A single tryptophan stands out among the charged side chains and leucines on the helical surface of our target, an ABC transporter C-terminal domain-containing protein from Streptomyces. Facing it is an 85-residue minibinder that reaches the target with two helices.

The target sequence is: EYLERRQKLEEAATPSAAAPRSSSAPAAAPAVSAQASRAAKKELQKVERQLDKLSTRETTLHKQIADNATDFEKVAGLDAELRELVTERDELEMRWLELAEDA

The binder starts as: SKERVLQRIDLLIALLSEMMRARRREERRGGKGSEEIIEQYATLIEIRRHVYLLKDRVRRSADDDELEEIDEWIDELEEAVEALR

Computed backbone of the complex, before any changes:
Amino acid sequence: EYLERRQKLEEAATPSAAAPRSSSAPAAAPAVSAQASRAAKKELQKVERQLDKLSTRETTLHKQIADNATDFEKVAGLDAELRELVTERDELEMRWLELAEDA
Amino acid sequence: SKERVLQRIDLLIALLSEMMRARRREERRGGKGSEEIIEQYATLIEIRRHVYLLKDRVRRSADDDELEEIDEWIDELEEAVEALR
């Protein structure tokens, strides 16, 4: 049940970027493939740097939530930031998987 | 207690994050076994998602019976993590 729901969310959250890939195939397919691999490796390094930055922020947010546990309004704001961070991290890690398979 | 369960969860999240960073580092080295590293990374993502869902349930829970059930779920998640170490 939840696996089927997750697949549905992935289809809705990823606009048909893969589907519009049906553009006419250029004649320079081998050169395009080599460029795509180098681009994937550069993007992979970028994603890894972003993940390290998010890990530092996540630790800071957890500490701030613990330090301000009795200030309910402040904790609610910090929790919203943490939820956004977790969402961004999950997206970056899915991107990491895609790029690592292509590299 | 709720505080004890949350500490358990936070330690597991930290361990998972370190294991994932190690997998990224090993994949960057390249060579044989890269596909296995990628598969393990995907499994770690899934486990961490479940751990965060449990954290949300703990923060909303006021029931000791539910906390005991969550403690048992954490045991199972820790076993899955140990299998990947």
């Amino acid at each position: 049940e939840y696996l089927e729901r997750r697949q549905k969310l992935e289809e809705a959250a990823t606009p048909s970027a893969a589907a519009p890939r049906s553009s006419s195939a250029p004649a320079a397919a081998p050169a395009v493939s080599a460029q795509a691999s180098r681009a994937a490796k550069k993007e992979l390094q970028k994603v890894e740097r972003q993940l390290d930055k998010l890990s530092t922020r996540e630790t800071t947010l957890h500490k701030q939530i613990a330090d301000n546990a009795t200030d309910f309004e402040k904790v609610a704001g910090l929790d919203a930031e943490l939820r956004e961070l977790v969402t961004e991290r999950d997206e970056l890690e899915m991107r990491w998987l895609e790029l690592a398979e292509d590299a | 207690s709720k505080e004890r369960v949350l500490q358990r969860i936070d330690l597991l999240i930290a361990l998972l994050s370190e294991m994932m960073r190690a997998r990224r580092r090993e994949e960057r080295r390249g060579g044989k076994g890269s596909e296995e590293i990628i598969e393990q990374y995907a499994t770690l993502i899934e486990i961490r998602r479940h751990v965060y869902l449990l954290k949300d349930r703990v923060r909303r829970s006021a029931d000791d019976d539910e906390l005991e059930e969550i403690d048992e779920w954490i045991d199972e998640l820790e076993e899955a993590v140990e299998a990947l170490r």

All structures and binding changes described here are computed predictions, not experimental observations. Each round mutates the binder and compares the result with the reference, meaning the best design so far. At first, that is the starting design.

Would the Asp56Ile variant be a stronger or a weaker candidate for binding the target? Far weaker, the prediction says. Asp56, on the binder's second helix, forms a salt bridge with the target's Arg83. Isoleucine can offer an arginine neither a negative charge nor a hydrogen bond. The variant cannot be placed on the target with any confidence, so its contacts are unknown, but losing that charge pair is a plausible cause. We keep Asp56.

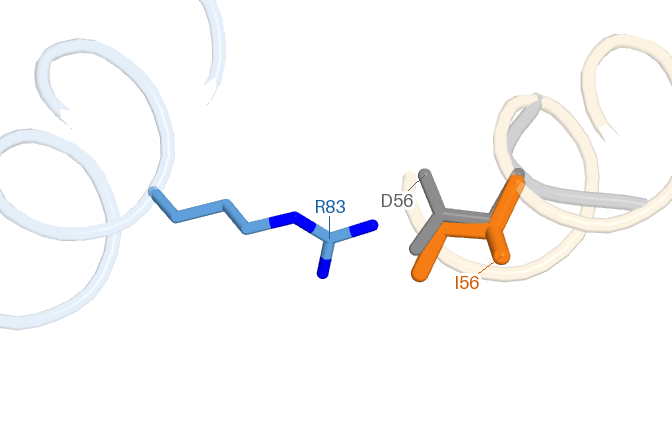
Asp56Ile near the target's Arg83, with the variant laid onto the earlier pose, the old side chain in gray, the new one in orange and target residues in blue. Only one of the repeated predictions is pictured each time, with dashes for its possible hydrogen bonds; the text counts only contacts that most of the models share.

Does Glu27Phe compromise recognition of the target? No, predicted recognition improves. On the first helix, Glu27 lies against the target's Trp96 and Ala100, a nonpolar setting for a carboxylate. Phenylalanine keeps both contacts and also reaches the target's Leu44 and Ala103. An aromatic ring probably suits this patch because it covers more hydrophobic surface without pulling a charge away from water. This variant becomes the reference.

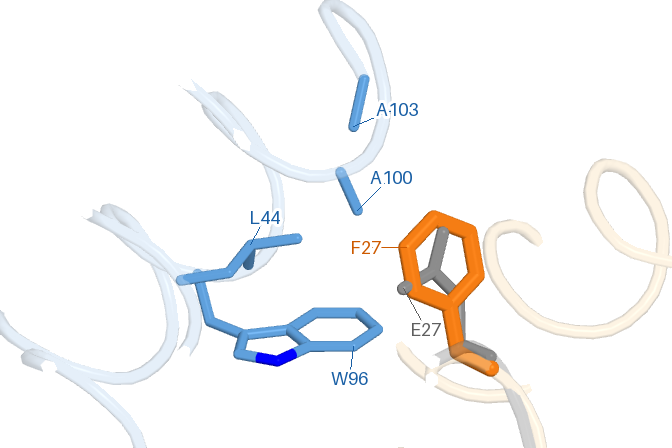
Glu27Phe with the target's Leu44, Trp96, Ala100 and Ala103.

If Arg21Glu went into the binder, would the complex be more or less stable? About equally stable, as modelled. Arg21, on the first helix, pairs with the target's Asp52. Reversing the charge breaks that salt bridge and leaves the glutamate just grazing the target's Ser55. The binder shifts, its Arg49 loses a salt bridge to the target's Asp90, and its Glu46 comes to rest against the target's Arg6. Evidently a salt bridge can go without an overall cost, though the rearrangement may be compensating. The reference is unchanged.

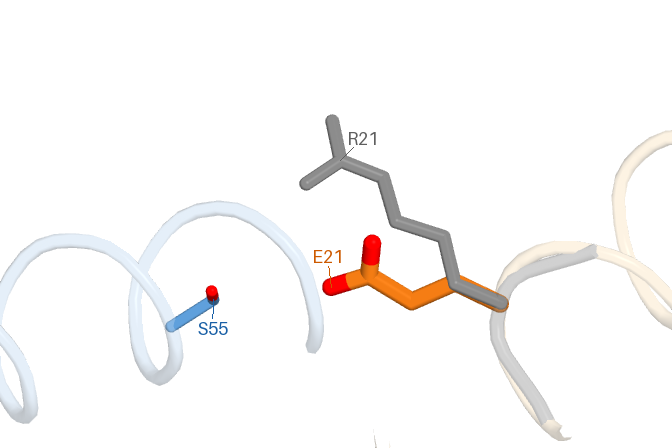
Arg21Glu near the target's Ser55, with the old binder laid onto the new pose.

How is binding affected by Arg48His/Lys55Tyr? Positively, according to the prediction. Both positions lie on the second helix. Arg48 forms a salt bridge with the target's Glu93, but also presses against the like charge of the target's Arg89. Histidine, usually neutral, gives up the bridge and hydrogen-bonds to Arg89 while still packing against it. Lys55 has no lasting contact in the reference, whereas tyrosine settles against the target's His62 and Leu82.

The pose shifts too, and the binder's Asp10, Ser17 and Tyr41 gain hydrogen bonds to the target's His62, Arg89 and Glu93, respectively. Relief of repulsion and added packing could both help, and this round cannot separate them. Both mutations enter the reference.

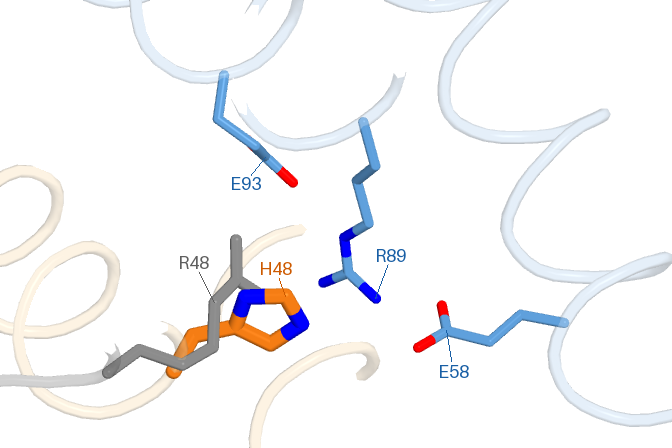
Arg48His with the target's Glu58, Arg89 and Glu93.

Is Ile13Ser a gain, a loss or neutral for binding? Neutral, by the calculation. Ile13, on the first helix, only brushes the target's Glu58 and His62, and the serine hydroxyl makes a hydrogen bond to Glu58. Elsewhere, the binder's Ser17 loses its hydrogen bond to Arg89, while its Arg24 and Tyr41 lose their polar links to Glu93. The new bond brings no net benefit, and Ile13 stays.

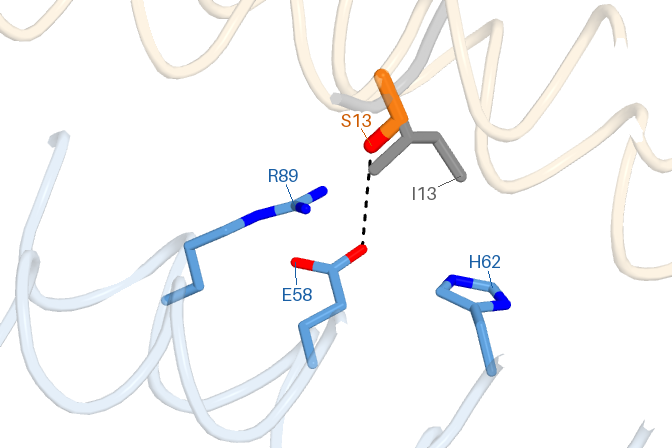
Ile13Ser with the target's Glu58, His62 and Arg89.

Would His48Phe make a stronger or a weaker candidate? Neither; it seems equivalent in the model. Phenylalanine packs against the target's Arg89 as histidine does, but cannot hydrogen-bond to it, and the bond from the binder's Ser17 to that arginine also disappears. This suggests that neither hydrogen bond is essential while position 48 still lies against the arginine. His48 remains in the reference.

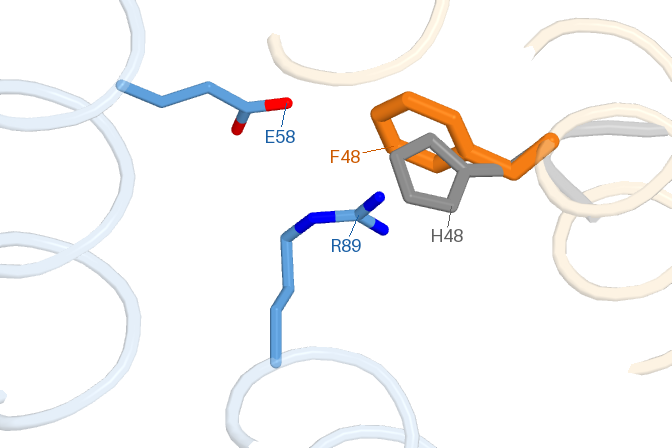
His48Phe with the target's Glu58 and Arg89.

Does Tyr41Phe/His48Gln compromise recognition? No, recognition is predicted to be essentially unaffected. Without its hydroxyl, the ring at position 41 on the second helix stops hydrogen-bonding to the target's Glu93, but still packs against Glu93, Trp96 and Leu97. Gln48 stays against the target's Arg89 and hydrogen-bonds to both it and Glu93.

Meanwhile, the binder's Ser17 switches from Arg89 to the target's Ser55, its Arg24 loses the bridge to Glu93, and its Ile45 leaves the target's Met94. The polar network seems able to rearrange around the retained ring. Neither mutation is carried forward.

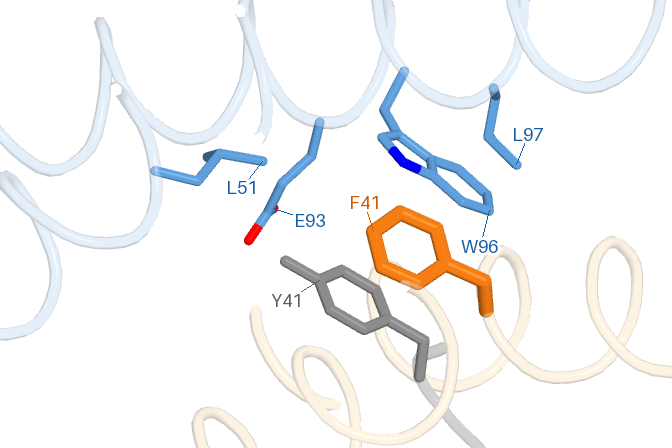
Tyr41Phe with the target's Leu51, Glu93, Trp96 and Leu97.

With Arg60Lys in the binder, would the complex be more or less stable? The computed stability is about the same. Arg60, on the second helix, sits near the target's Arg83, one positive charge beside another. Lysine is also positive but makes no persistent contact with the target. Ending that close approach brings no evident reward, so the reference stands.

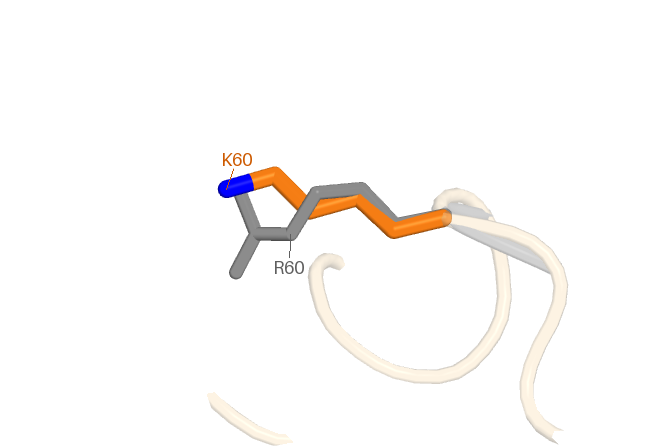
Arg60Lys, with the old binder laid onto the new pose and no target residue near enough to draw.

How is binding affected by Arg60Leu? It isn't, really, in the prediction. Leucine removes the positive charge near the target's Arg83 altogether and, like lysine, finds no regular partner. Taken together, the two variants suggest that any repulsion here is mild, perhaps because the side chain can turn toward water. We keep Arg60.

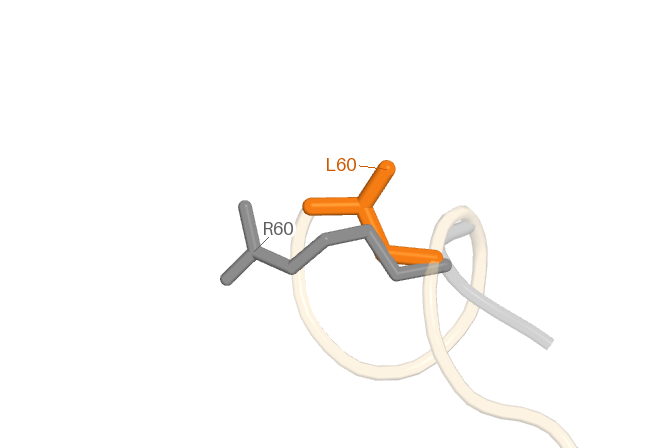
Arg60Leu, with the old binder laid onto the new pose and no target residue within drawing range.

Does Arg59Asn count as a gain, a loss or neutral? It is predicted to be neutral. Arg59, on the second helix, makes a salt bridge with the target's Asp79, and the shorter, uncharged asparagine loses steady contact with the target. Salt bridges at the rim of an interface often add little because water competes for both charges, which may be the case here. Arg59 is retained.

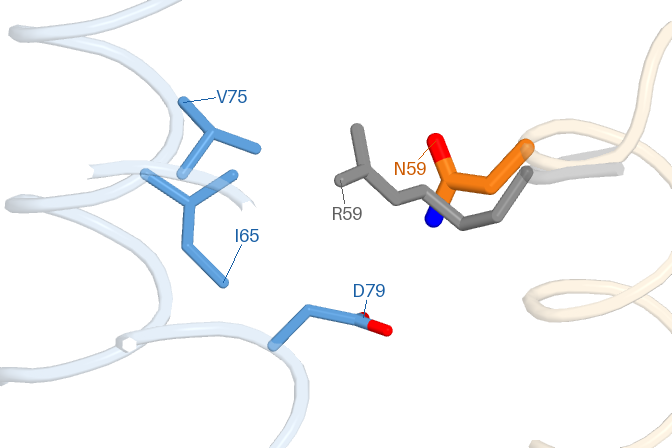
Arg59Asn with the target's Ile65, Val75 and Asp79.

Would the Asp10Phe variant be a stronger or a weaker candidate? Stronger, the model suggests. Asp10, early in the first helix, touches the target's His62 and hydrogen-bonds to it. Phenylalanine gives up the bond but packs against both His62 and the target's Ile65.

The binder's neighboring contacts adjust: Ile13 now packs against His62, Tyr55 leaves His62 and gains a hydrogen bond to the target's Asp79, and Tyr52 stops packing against the target's Glu58 while keeping its hydrogen bond there. Covering the histidine ring and the isoleucine appears to be worth more than the old polar contact. Phe10 joins the reference.

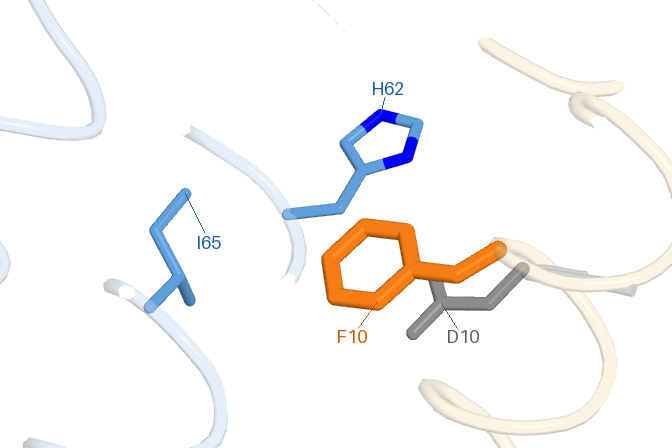
Asp10Phe with the target's His62 and Ile65.

Does Ile13Met/Arg59Tyr compromise recognition of the target? Yes, predicted recognition suffers. Methionine packs against the target's His62 much as isoleucine does. Tyr59 packs against the target's Val75 and Asp79, which Arg59 hardly reaches in the current reference. The binder's Tyr52 gains a hydrogen bond to the target's Arg83, while its Arg60 draws close to that same positive charge.

The polar links from the binder's Ser17 to Arg89, and from its Arg24 and Tyr41 to Glu93, are lost. Yet those also vanish with Ile13Ser at no apparent cost, so the contacts do not clearly explain the decline. Neither mutation can be blamed alone, and both are dropped.

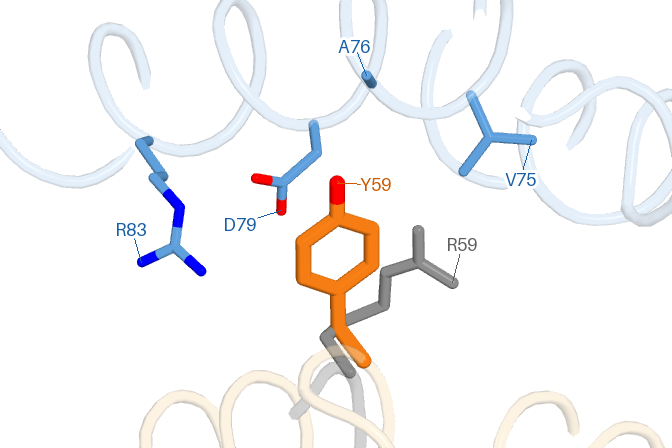
Arg59Tyr with the target's Val75, Ala76, Asp79 and Arg83.

If Arg21Ala/Phe27Tyr went into the binder, would the complex be more or less stable? About equally stable, by prediction. Ala21 gives up the salt bridge to the target's Asp52, again hinting that it is dispensable. Tyr27 keeps a ring against the target's Leu44, Trp96 and Ala100, loses the contact with Ala103, and hydrogen-bonds to the backbone of Ala100. Either aromatic seems to fit, although the two mutations could offset each other. The reference keeps Arg21 and Phe27.

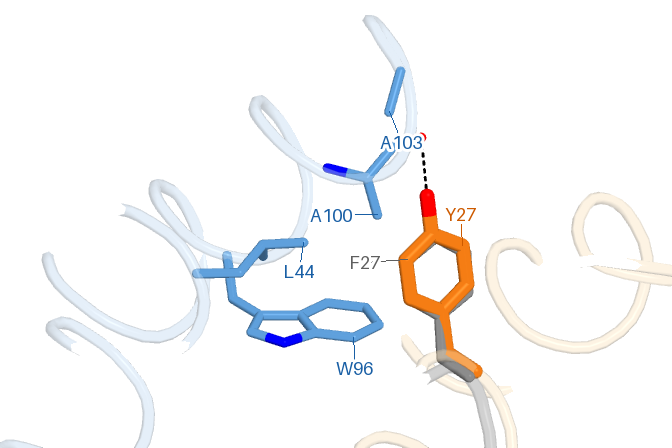
Phe27Tyr with the target's Leu44, Trp96, Ala100 and Ala103.

How is binding affected by Tyr52Met/Tyr55Leu? Negatively, and by a large predicted margin. On the second helix, Tyr52 hydrogen-bonds to the target's Glu58 and His62 and packs against its Leu82 and Val86. Tyr55 hydrogen-bonds to the target's Asp79 and packs against Asp79 and Leu82. Of all this, methionine keeps only Val86, while leucine lies against the target's Arg83 instead.

The pose moves, the binder's Phe10 and Ile13 lose their packing against Ile65 and His62, respectively, and the bridge from its Asp56 to Arg83 breaks. Tyrosine probably suits this mixed surface by supplying both a broad ring and a polar tip, though we cannot tell which of the two residues matters more. Both tyrosines stay.

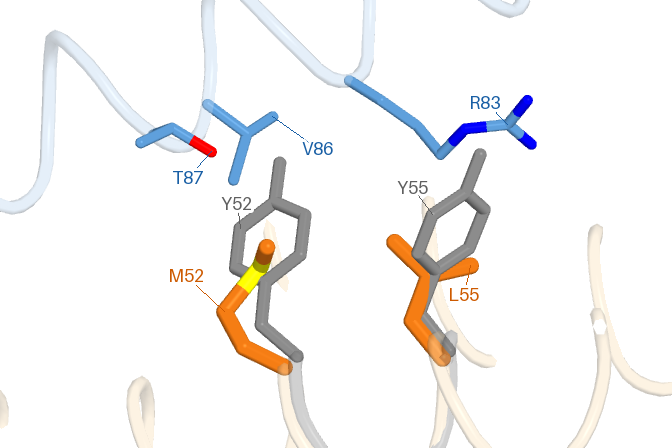
Tyr52Met/Tyr55Leu with the target's Arg83, Val86 and Thr87, the old binder laid onto the new pose.

Is Arg28Lys a gain, a loss or neutral? Neutral, as computed. Arg28, on the first helix, both packs against the target's Glu48 and forms a salt bridge with it. Lysine preserves the bridge without the packing, so either positive side chain appears adequate. The reference does not change.

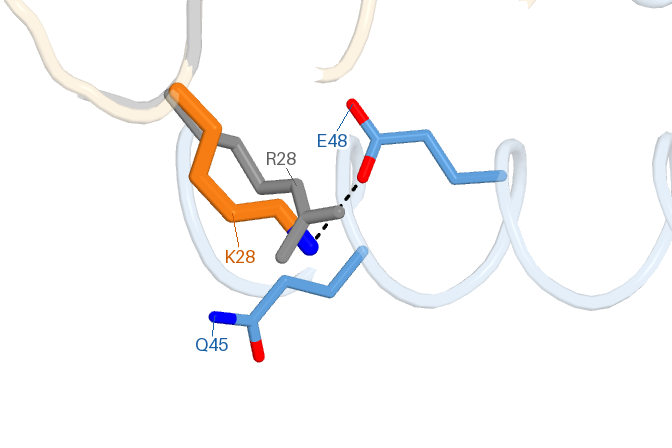
Arg28Lys with the target's Gln45 and Glu48.

Would His48Gln on its own be a stronger or a weaker candidate? Neither; the prediction is much the same. Glutamine packs against the target's Arg89, this time without a hydrogen bond. Histidine, phenylalanine and glutamine thus fare alike, and what they share is a largely uncharged side chain lying against the arginine. His48 stays.

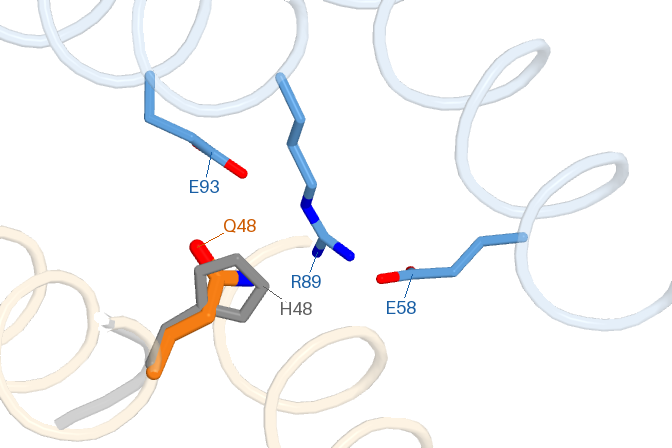
His48Gln with the target's Glu58, Arg89 and Glu93.

The best design overall carries Asp10Phe/Glu27Phe/Arg48His/Lys55Tyr. It is predicted to bind far better than the starting design, with a confidently modelled interface.

Its sequence is: SKERVLQRIFLLIALLSEMMRARRREFRRGGKGSEEIIEQYATLIEIHRHVYLLYDRVRRSADDDELEEIDEWIDELEEAVEALR

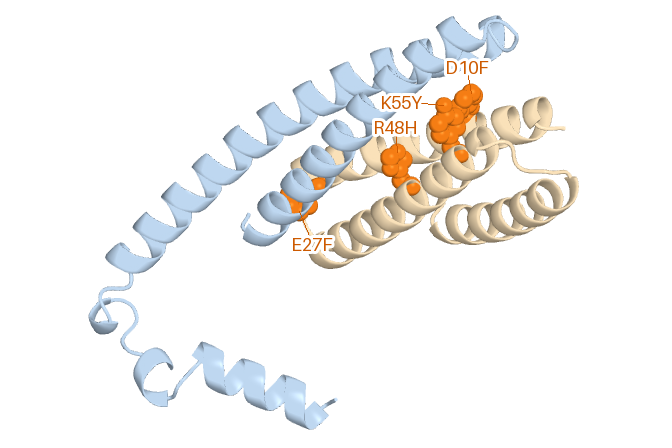
The whole final complex, with the target in pale blue, the binder in pale orange and the side chains that differ from the start as orange spheres.

For this target, the predictions favor aromatic rings over carboxylates at two places on the binder's first helix. Position 10 takes phenylalanine against the target's His62 and Ile65, and position 27 takes phenylalanine, or probably tyrosine, against its Leu44, Trp96 and Ala100. On the second helix, they favor keeping Tyr52 and Tyr55 together over the mixed surface around the target's Leu82, and keeping Asp56 opposite its Arg83. An uncharged residue at position 48 sits comfortably beside the target's Arg89. The binder's Met20, Arg24, Ile38, Ala42 and Ile45 supply further packing, though none is tested by mutation, and Tyr41 contributes a ring whose hydroxyl looks optional.

The predictions leave more freedom at binder positions 21 and 60, accept lysine at 28, and tolerate small polar residues at 13 or 59. They advise against swapping Asp56 for a hydrophobe such as isoleucine, trading both central tyrosines for nonaromatic side chains, or combining Met13 with Tyr59. Extra hydrogen bonds alone promise little: the predicted gains all include a new aromatic ring on a nonpolar patch of the target.